Side-chain replacements in a minibinder against a Bradyrhizobium HPt domain

The target is an HPt domain-containing protein from Bradyrhizobium: MPLIDQDQLELLRAALDPDELRAMLAELPMAAEEGLAAIRTALLAGDLAQVRKAAHVLKGSSSSLGAGRLAELARMIELDLTTPEEITAHLPLLSETIGVTTDELSRVADRV

The starting design is a minibinder of 66 residues: MFTAEQFRRFVERGAAVRDLRESPLARRAFLLVRDRVRRDYAEAGRLDEFDRAVEGHFEAYERALQ

Computed backbone of the complex, before any changes:
């Protein structure tokens, strides 16, 4: 899965003023970190329904802004992973993916 | 010009109706893109083309935004 959904990003770029696009791209990393924290908290509470709800929100935010790999990881956590152990094992990858997505969106925002 | 078909693809690749209710960021992206595309069609005198291309696909999304 590519890190960035270029088709989605191109659609955003075509539709939004540069300042609007920069603001939205800056919001995604914060929303993603909040999503990761919510997943961690729900796992510690043993609340898989809340894990899946938080993953669903992260998936929607990520896919809308073209964060394709992040959206796919969120989808897996919501729909494919079946145990708390599997989900916990994927949190380091989720955290890393947020980081690389943040760096790439910063580069995109600089070029707007 | 950003077309109604590109807007449909943006929506289909992006957020589901539930996401618009639960994700302020997805909601804001949808509204900004929709408003820009619709405005472009209106300014070109082609609003009927926009309306036809979407054929009411987004009625559920608009209800979710309320």
């Amino acid at each position: 899965m590519p890190l960035i959904d270029q088709d989605q990003l191109e659609l955003l770029r075509a539709a939004l003023d540069p300042d609007e696009l920069r603001a939205m791209l800056a919001e995604l990393p914060m929303a993603a970190e909040e999503g990761l924290a919510a997943i961690r908290t729900a796992l510690l509470a043993g609340d898989l329904a809340q894990v899946r709800k938080a993953a669903h929100v992260l998936k929607g935010s990520s896919s809308s802004l073209g964060a394709g790999r992040l959206a796919e990881l969120a989808r897996m956590i919501e729909l494919d992973l079946t145990t708390p152990e599997e989900i916990t094992a994927h949190l380091p990858l989720l955290s890393e993916t947020i980081g690389v997505t943040t760096d790439e969106l910063s580069r995109v925002a600089d070029r707007v | 010009m950003f077309t109604a078909e590109q807007f449909r693809r943006f929506v289909e690749r992006g957020a589901a109706v539930r996401d618009l209710r639960e994700s302020p960021l997805a909601r804001r992206a949808f509204l900004l893109v929709r408003d820009r595309v619709r405005r472009d069609y209106a300014e070109a005198g082609r609003l009927d083309e926009f309306d036809r291309a979407v054929e009411g696909h987004f009625e559920a999304y608009e209800r979710a935004l309320q």

The site is mostly helical. Target Leu11, Leu12, Ala15, Leu16, Met24, Leu28 and Leu65 offer nonpolar surface, while Gly60, Ser61, Ser63 and Ser64 form a stretch of small residues. The target's acidic groups include Asp5, Asp7, Glu20, Glu27 and Glu78. The binder faces this site with the first three of its four helices.

All structures and outcomes here are computed from models of the complex rather than measured. Each step is compared with the parent sequence, meaning the best design up to that point.

Step 1 is Phe10Ala, in the binder's first helix, and its predicted annotation is affinity-reducing. Phenylalanine lies against target Gln8, Leu11 and Leu12, and its backbone hydrogen bonds to Gln8. Alanine keeps only the contact with Leu11, which binder Gln6 no longer reaches. A methyl group is probably too small to cover these leucines, and Phe10 stays.

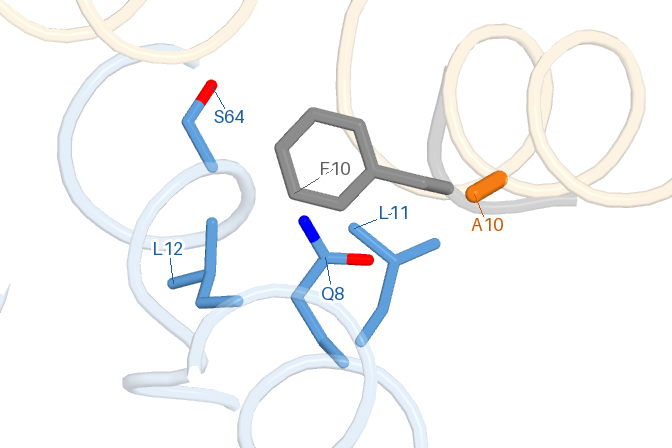
Phe10Ala, with the old side chain in gray, the new one in orange and target Gln8, Leu11, Leu12 and Ser64 in blue. In every panel, a dashed line is a polar contact in that particular model; the text counts only contacts that most of the models share.

In step 2, for the Leu25His variant, predicted binding deteriorates sharply. Leucine, in the binder's third helix, nestles among target Met24, Glu27, Leu28 and Leu65. Histidine cannot be placed reliably, so its contacts are unknown, but a polar ring plausibly fits this largely nonpolar patch poorly. The parent sequence stands.

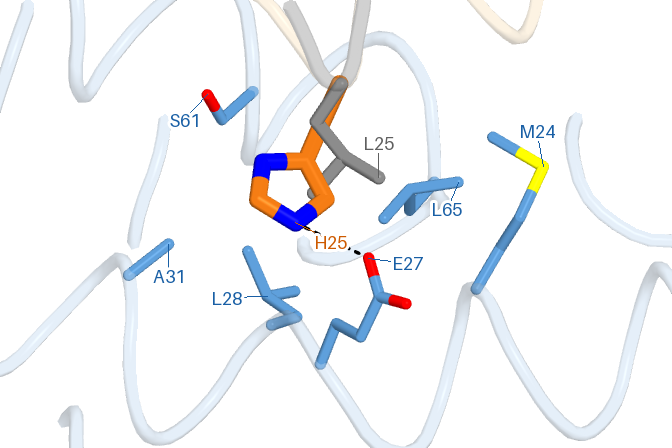
Leu25His beside target Met24, Glu27, Leu28 and Leu65.

Step 3 combines Gln6Tyr, Arg13His, Asp19Thr and Leu32Tyr, under which the interaction is expected to be disfavoured. Binder Tyr6 still touches target Leu11, and binder Thr19 preserves the contacts with target His56 and Gly60. Binder Tyr32 adds a hydrogen bond to target Glu20, but His13 gives up arginine's salt bridges to target Asp5 and Asp7. That lost charge pairing is a plausible cause, although no replacement is isolated. None is kept.

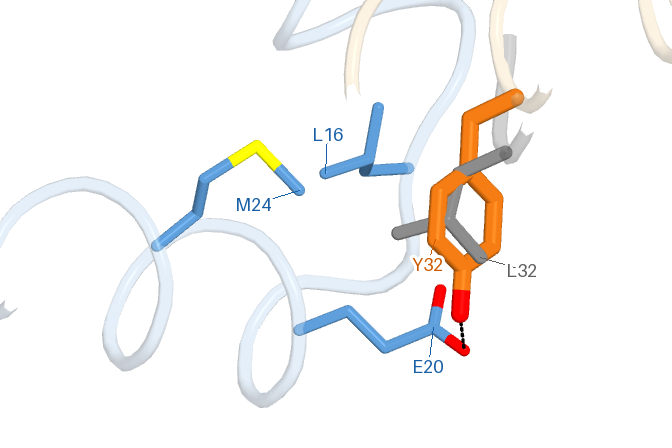
Leu32Tyr beside target Leu16, Glu20 and Met24.

The computed annotation for step 4, Phe10Tyr, is affinity-neutral. Tyrosine retains the ring's contacts with target Gln8, Leu11 and Leu12 and adds a hydrogen bond to the backbone of target Ser64. Taken with the alanine result, this suggests that the ring supplies the useful packing and the hydroxyl adds little. Phenylalanine remains.

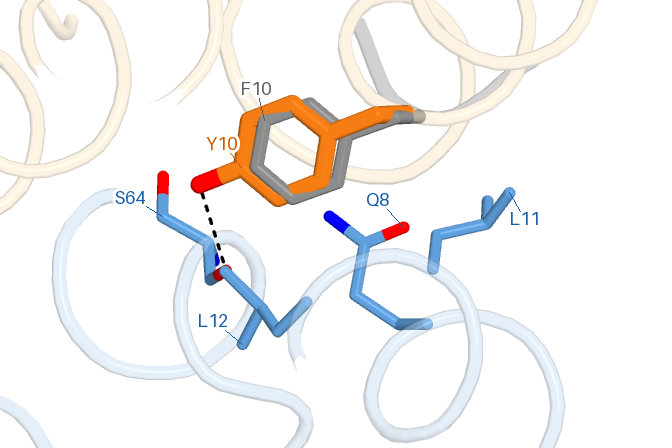
Phe10Tyr with target Gln8, Leu11, Leu12 and Ser64.

For the His57Ile variant of step 5, modelled binding improves. Neither residue at this position in the binder's fourth helix makes a lasting contact with the target. Elsewhere, binder Ala15 meets target Gly60 in place of binder Asp19, and binder Arg18 leaves target His56. These shifts do not readily explain the gain, which may come from packing within the binder. Ile57 enters the parent sequence.

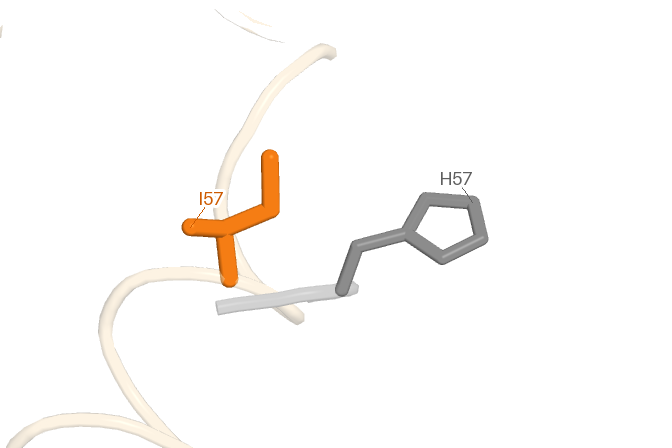
His57Ile, with no target residue near enough to draw.

Under Leu25Phe, step 6, the interaction is predicted to be strongly disfavoured. Phenylalanine touches everything leucine does, namely target Met24, Glu27, Leu28, Ser61 and Leu65, and also reaches target Ala31. The contacts alone therefore do not explain the drop. Since histidine also fares badly, the patch may prefer leucine's size and shape to a flat ring. Leu25 is retained.

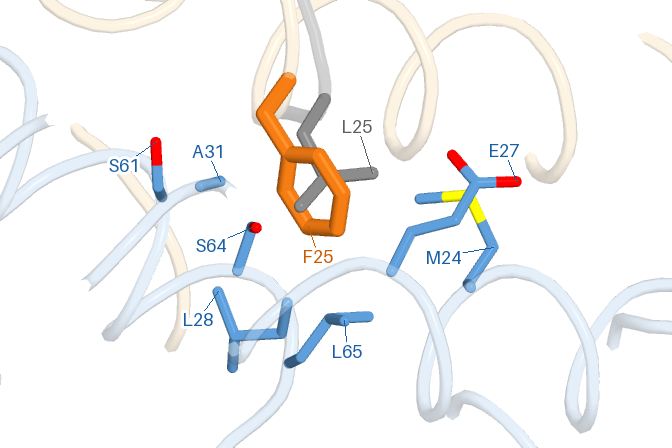
Leu25Phe among target Met24, Glu27, Leu28, Ala31, Ser61 and Leu65.

Step 7, Ala15Val, is annotated in the prediction as affinity-enhancing. In the loop after the binder's first helix, alanine touches target Gly60 and hydrogen bonds through its backbone to target Ser64. Valine instead rests against Ser64, while the backbone of binder Gly14 gains hydrogen bonds to target Ser63 and Ser64. Binder Arg18 also returns to target His56. The branched side chain may settle the loop against the serines, and Val15 is carried forward.

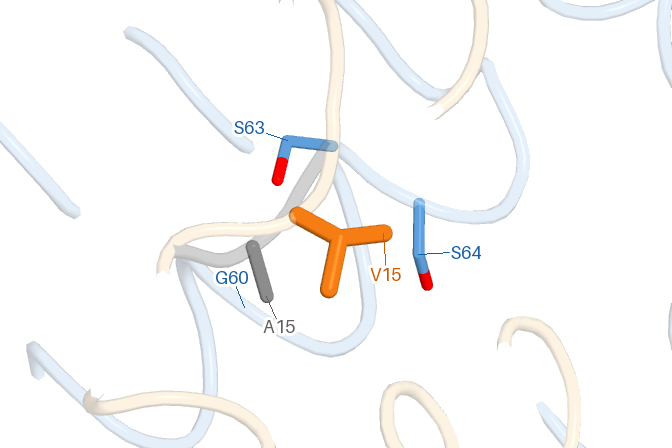
Ala15Val next to target Gly60, Ser63 and Ser64.

For Val54Leu, step 8, predicted binding persists essentially unchanged. Neither side chain engages the target from this position in the binder's fourth helix, so the extra carbon has no evident role at the interface. The parent sequence keeps valine.

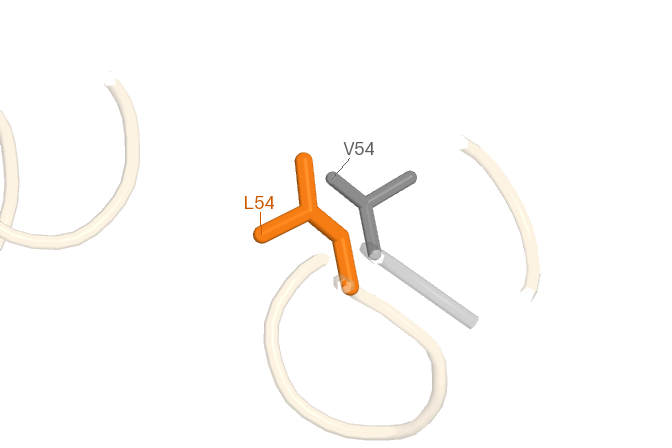
Val54Leu, with no target residue within drawing distance.

Under Arg36Glu in step 9, the interaction is expected to be about the same. Arginine, in the binder's third helix, forms a salt bridge with target Asp17, whereas glutamate puts a negative charge near target Asp17 and Glu20. These contacts would suggest a penalty and do not account for the tolerance, though solvent might screen the charges. Arg36 stays.

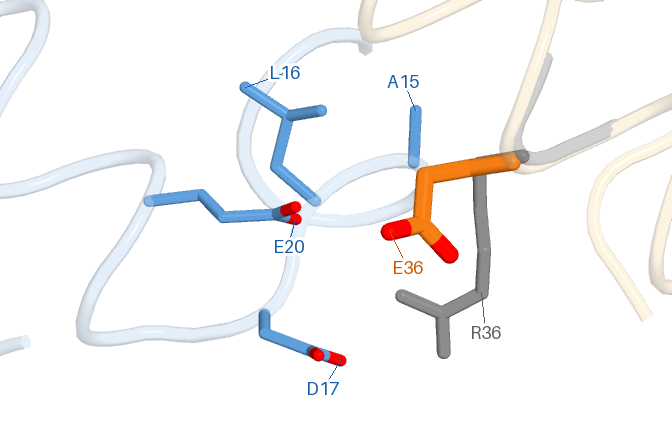
Arg36Glu near target Ala15, Leu16, Asp17 and Glu20.

Step 10 brings together Phe2Val, Gln6Phe, Ala29Asn and Leu32Trp, and its computed annotation is strongly affinity-reducing. Binder Phe2 covers target Leu11, Ala14 and Ala15, but valine reaches only Ala14. Binder Phe6 stays on target Leu11. Binder Asn29 presses against target Met24 and Leu65 and hydrogen bonds to Ser64, all of which alanine only grazes. Binder Trp32 extends beyond target Met24 to Leu16 and Glu20, hydrogen bonding to the latter, while binder Leu25 loses Met24. Crowding or lost nonpolar cover could be responsible, but the effects cannot be separated. The set is dropped.

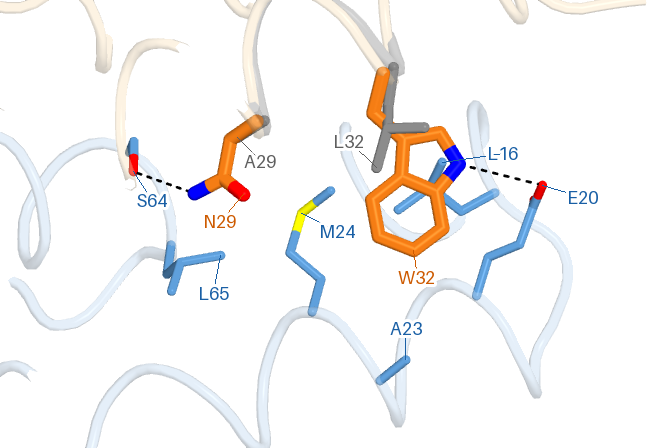
Leu32Trp and Ala29Asn with target Leu16, Glu20, Met24, Ser64 and Leu65.

Step 11 takes Gln6Phe alone, and modelled binding deteriorates. Glutamine, in the binder's first helix, touches target Leu11, and phenylalanine spreads onto target Ala14 and Ala15 as well. Binder Phe2 already uses that surface and now loses Leu11, so the rings may be competing for one patch. Gln6 remains.

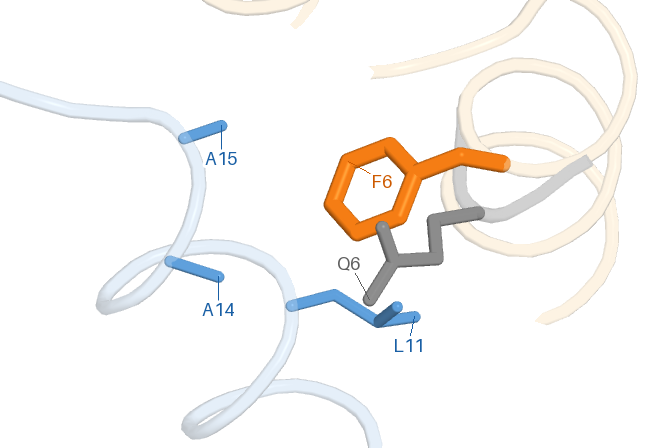
Gln6Phe beside target Leu11, Ala14 and Ala15.

Under Arg18Met, step 12, the interaction is predicted to be heavily disfavoured. Arginine, in the binder's second helix, lies along target His56 and pairs with target Glu78. Methionine keeps the histidine contact but cannot form the salt bridge, and binder Asp19 also loses its bridge to target Lys59. A long side chain without the charge appears insufficient, and the replacement is set aside.

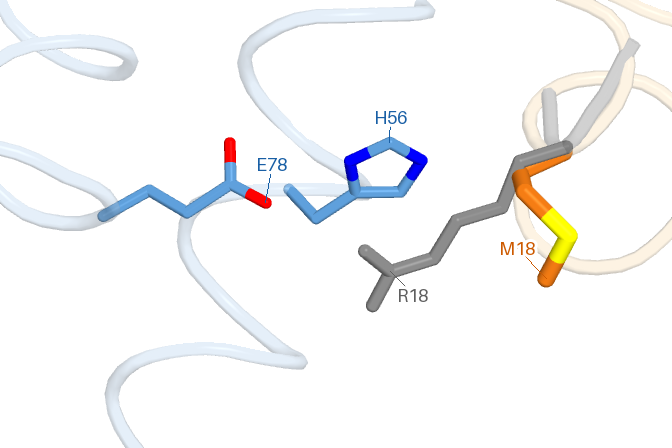
Arg18Met with target His56 and Glu78.

The predicted annotation for step 13, Arg18Thr, is strongly affinity-reducing. Threonine hydrogen bonds to target His56, but the salt bridges to target Glu78 and Lys59 disappear again. A new bridge from binder Glu22 to target Lys53 seemingly does not compensate. Two quite different uncharged residues thus point to the value of arginine's charge and reach, and Arg18 is kept.

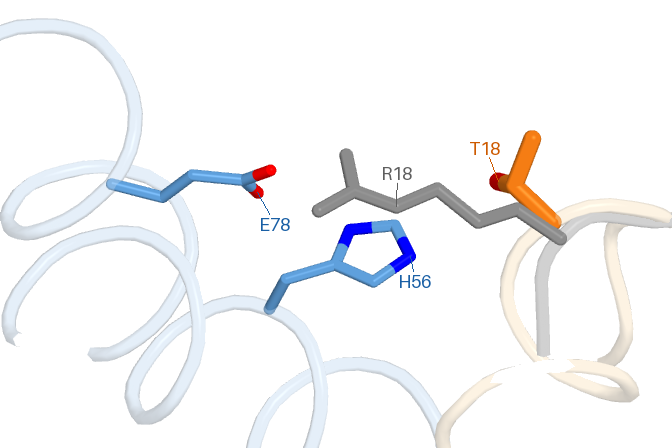
Arg18Thr with target His56 and Glu78.

For the Phe50Leu variant of step 14, computed binding improves. This position in the binder's fourth helix has no persistent target contact before or after. Binder Arg36 gains hydrogen bonds to the backbone of target Ala14 and Ala15, while binder Phe2 and Ser23 lose some packing. The cause is unclear from this exchange, though the binder's helices may sit together differently. Leu50 joins the parent sequence.

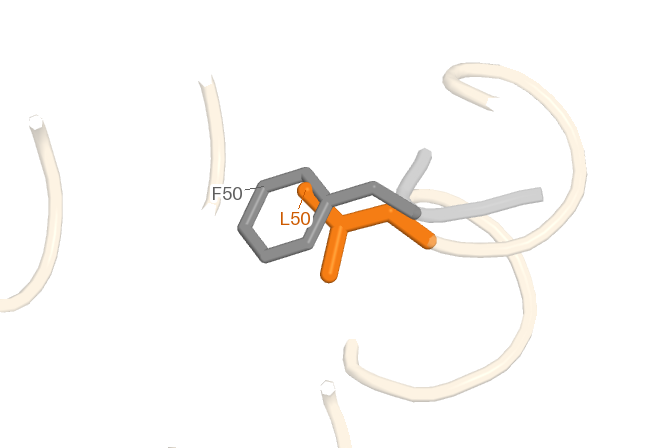
Phe50Leu, with no target residue close enough to show.

Under Gly14Pro, Arg18His, Leu25Ile and Arg28Asn in step 15, the interaction is expected to be strongly disfavoured. Proline, which has no backbone NH, loses glycine's hydrogen bonds to target Ser63 and Ser64. Binder His18 and Asn28 only brush target His56 and Met24, respectively, and forfeit the salt bridges to target Glu78 and Glu27. Binder Ile25 keeps most of leucine's contacts but misses Met24. Any of these losses may contribute, and the parent sequence is unchanged.

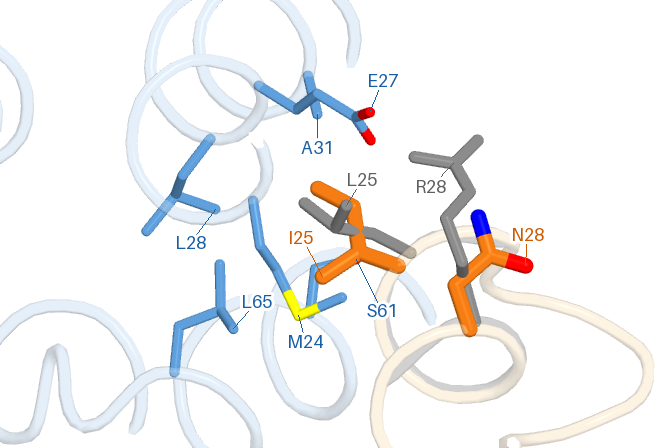
Leu25Ile and Arg28Asn near target Met24, Glu27, Leu28, Ser61 and Leu65.

Step 16 combines Val17Pro, Phe30Tyr, Leu32Arg and Val54Leu, and its predicted annotation is affinity-enhancing. Binder positions 17, 30 and 54 hold no steady contact with the target in either form. Binder Leu32 touches target Leu16 and Met24, whereas arginine keeps Met24 and forms a salt bridge with target Glu20. Binder Val33 picks up Leu16. Arginine's hydrocarbon stem and charged tip plausibly suit this boundary between nonpolar and acidic surface, but the credit belongs to the group, even though Val54Leu alone is neutral in step 8. All four are kept.

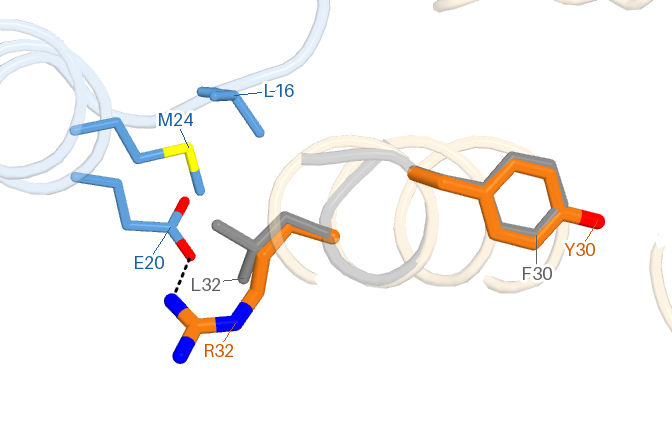
Leu32Arg and Phe30Tyr with target Leu16, Glu20 and Met24.

The best design overall carries Ala15Val, Val17Pro, Phe30Tyr, Leu32Arg, Phe50Leu, Val54Leu and His57Ile. It ranks far above the start in predicted binding, and its interface is modelled with confidence.

Its sequence is: MFTAEQFRRFVERGVAPRDLRESPLARRAYLRVRDRVRRDYAEAGRLDELDRALEGIFEAYERALQ

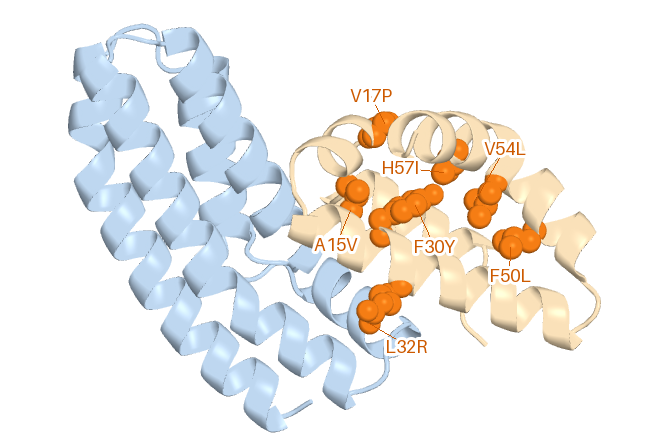
The whole final complex, with the target in pale blue, the binder in pale orange and the side chains that differ from the start as orange spheres.

On this target's nonpolar patches, the predictions favour side chains of matching size. Binder position 10 calls for an aromatic ring over target Leu11 and Leu12, and position 25 for leucine among target Met24, Leu28 and Leu65. Binder Phe2, with glutamine at position 6, covers target Leu11, Ala14 and Ala15. Valine is preferred to alanine at binder position 15, next to a Gly14 backbone that bonds to target Ser63 and Ser64.

Opposite the acidic groups the predictions generally favour arginine, most clearly at binder position 18, facing target Glu78. Binder Arg13 pairs with target Asp5 and Asp7, Arg28 with target Glu27, and Arg32 with target Glu20, although support for these comes only from combined replacements. Position 36 tolerates charge reversal. Away from the interface, binder Leu50 and Ile57 are favoured, probably for indirect reasons.

The predictions argue against shrinking binder position 10 to alanine, placing a ring at position 25, putting phenylalanine at position 6, or removing the charge at position 18. They also caution against adding bulk simply to reach more of the target, since a side chain that touches more surface can still lower predicted affinity.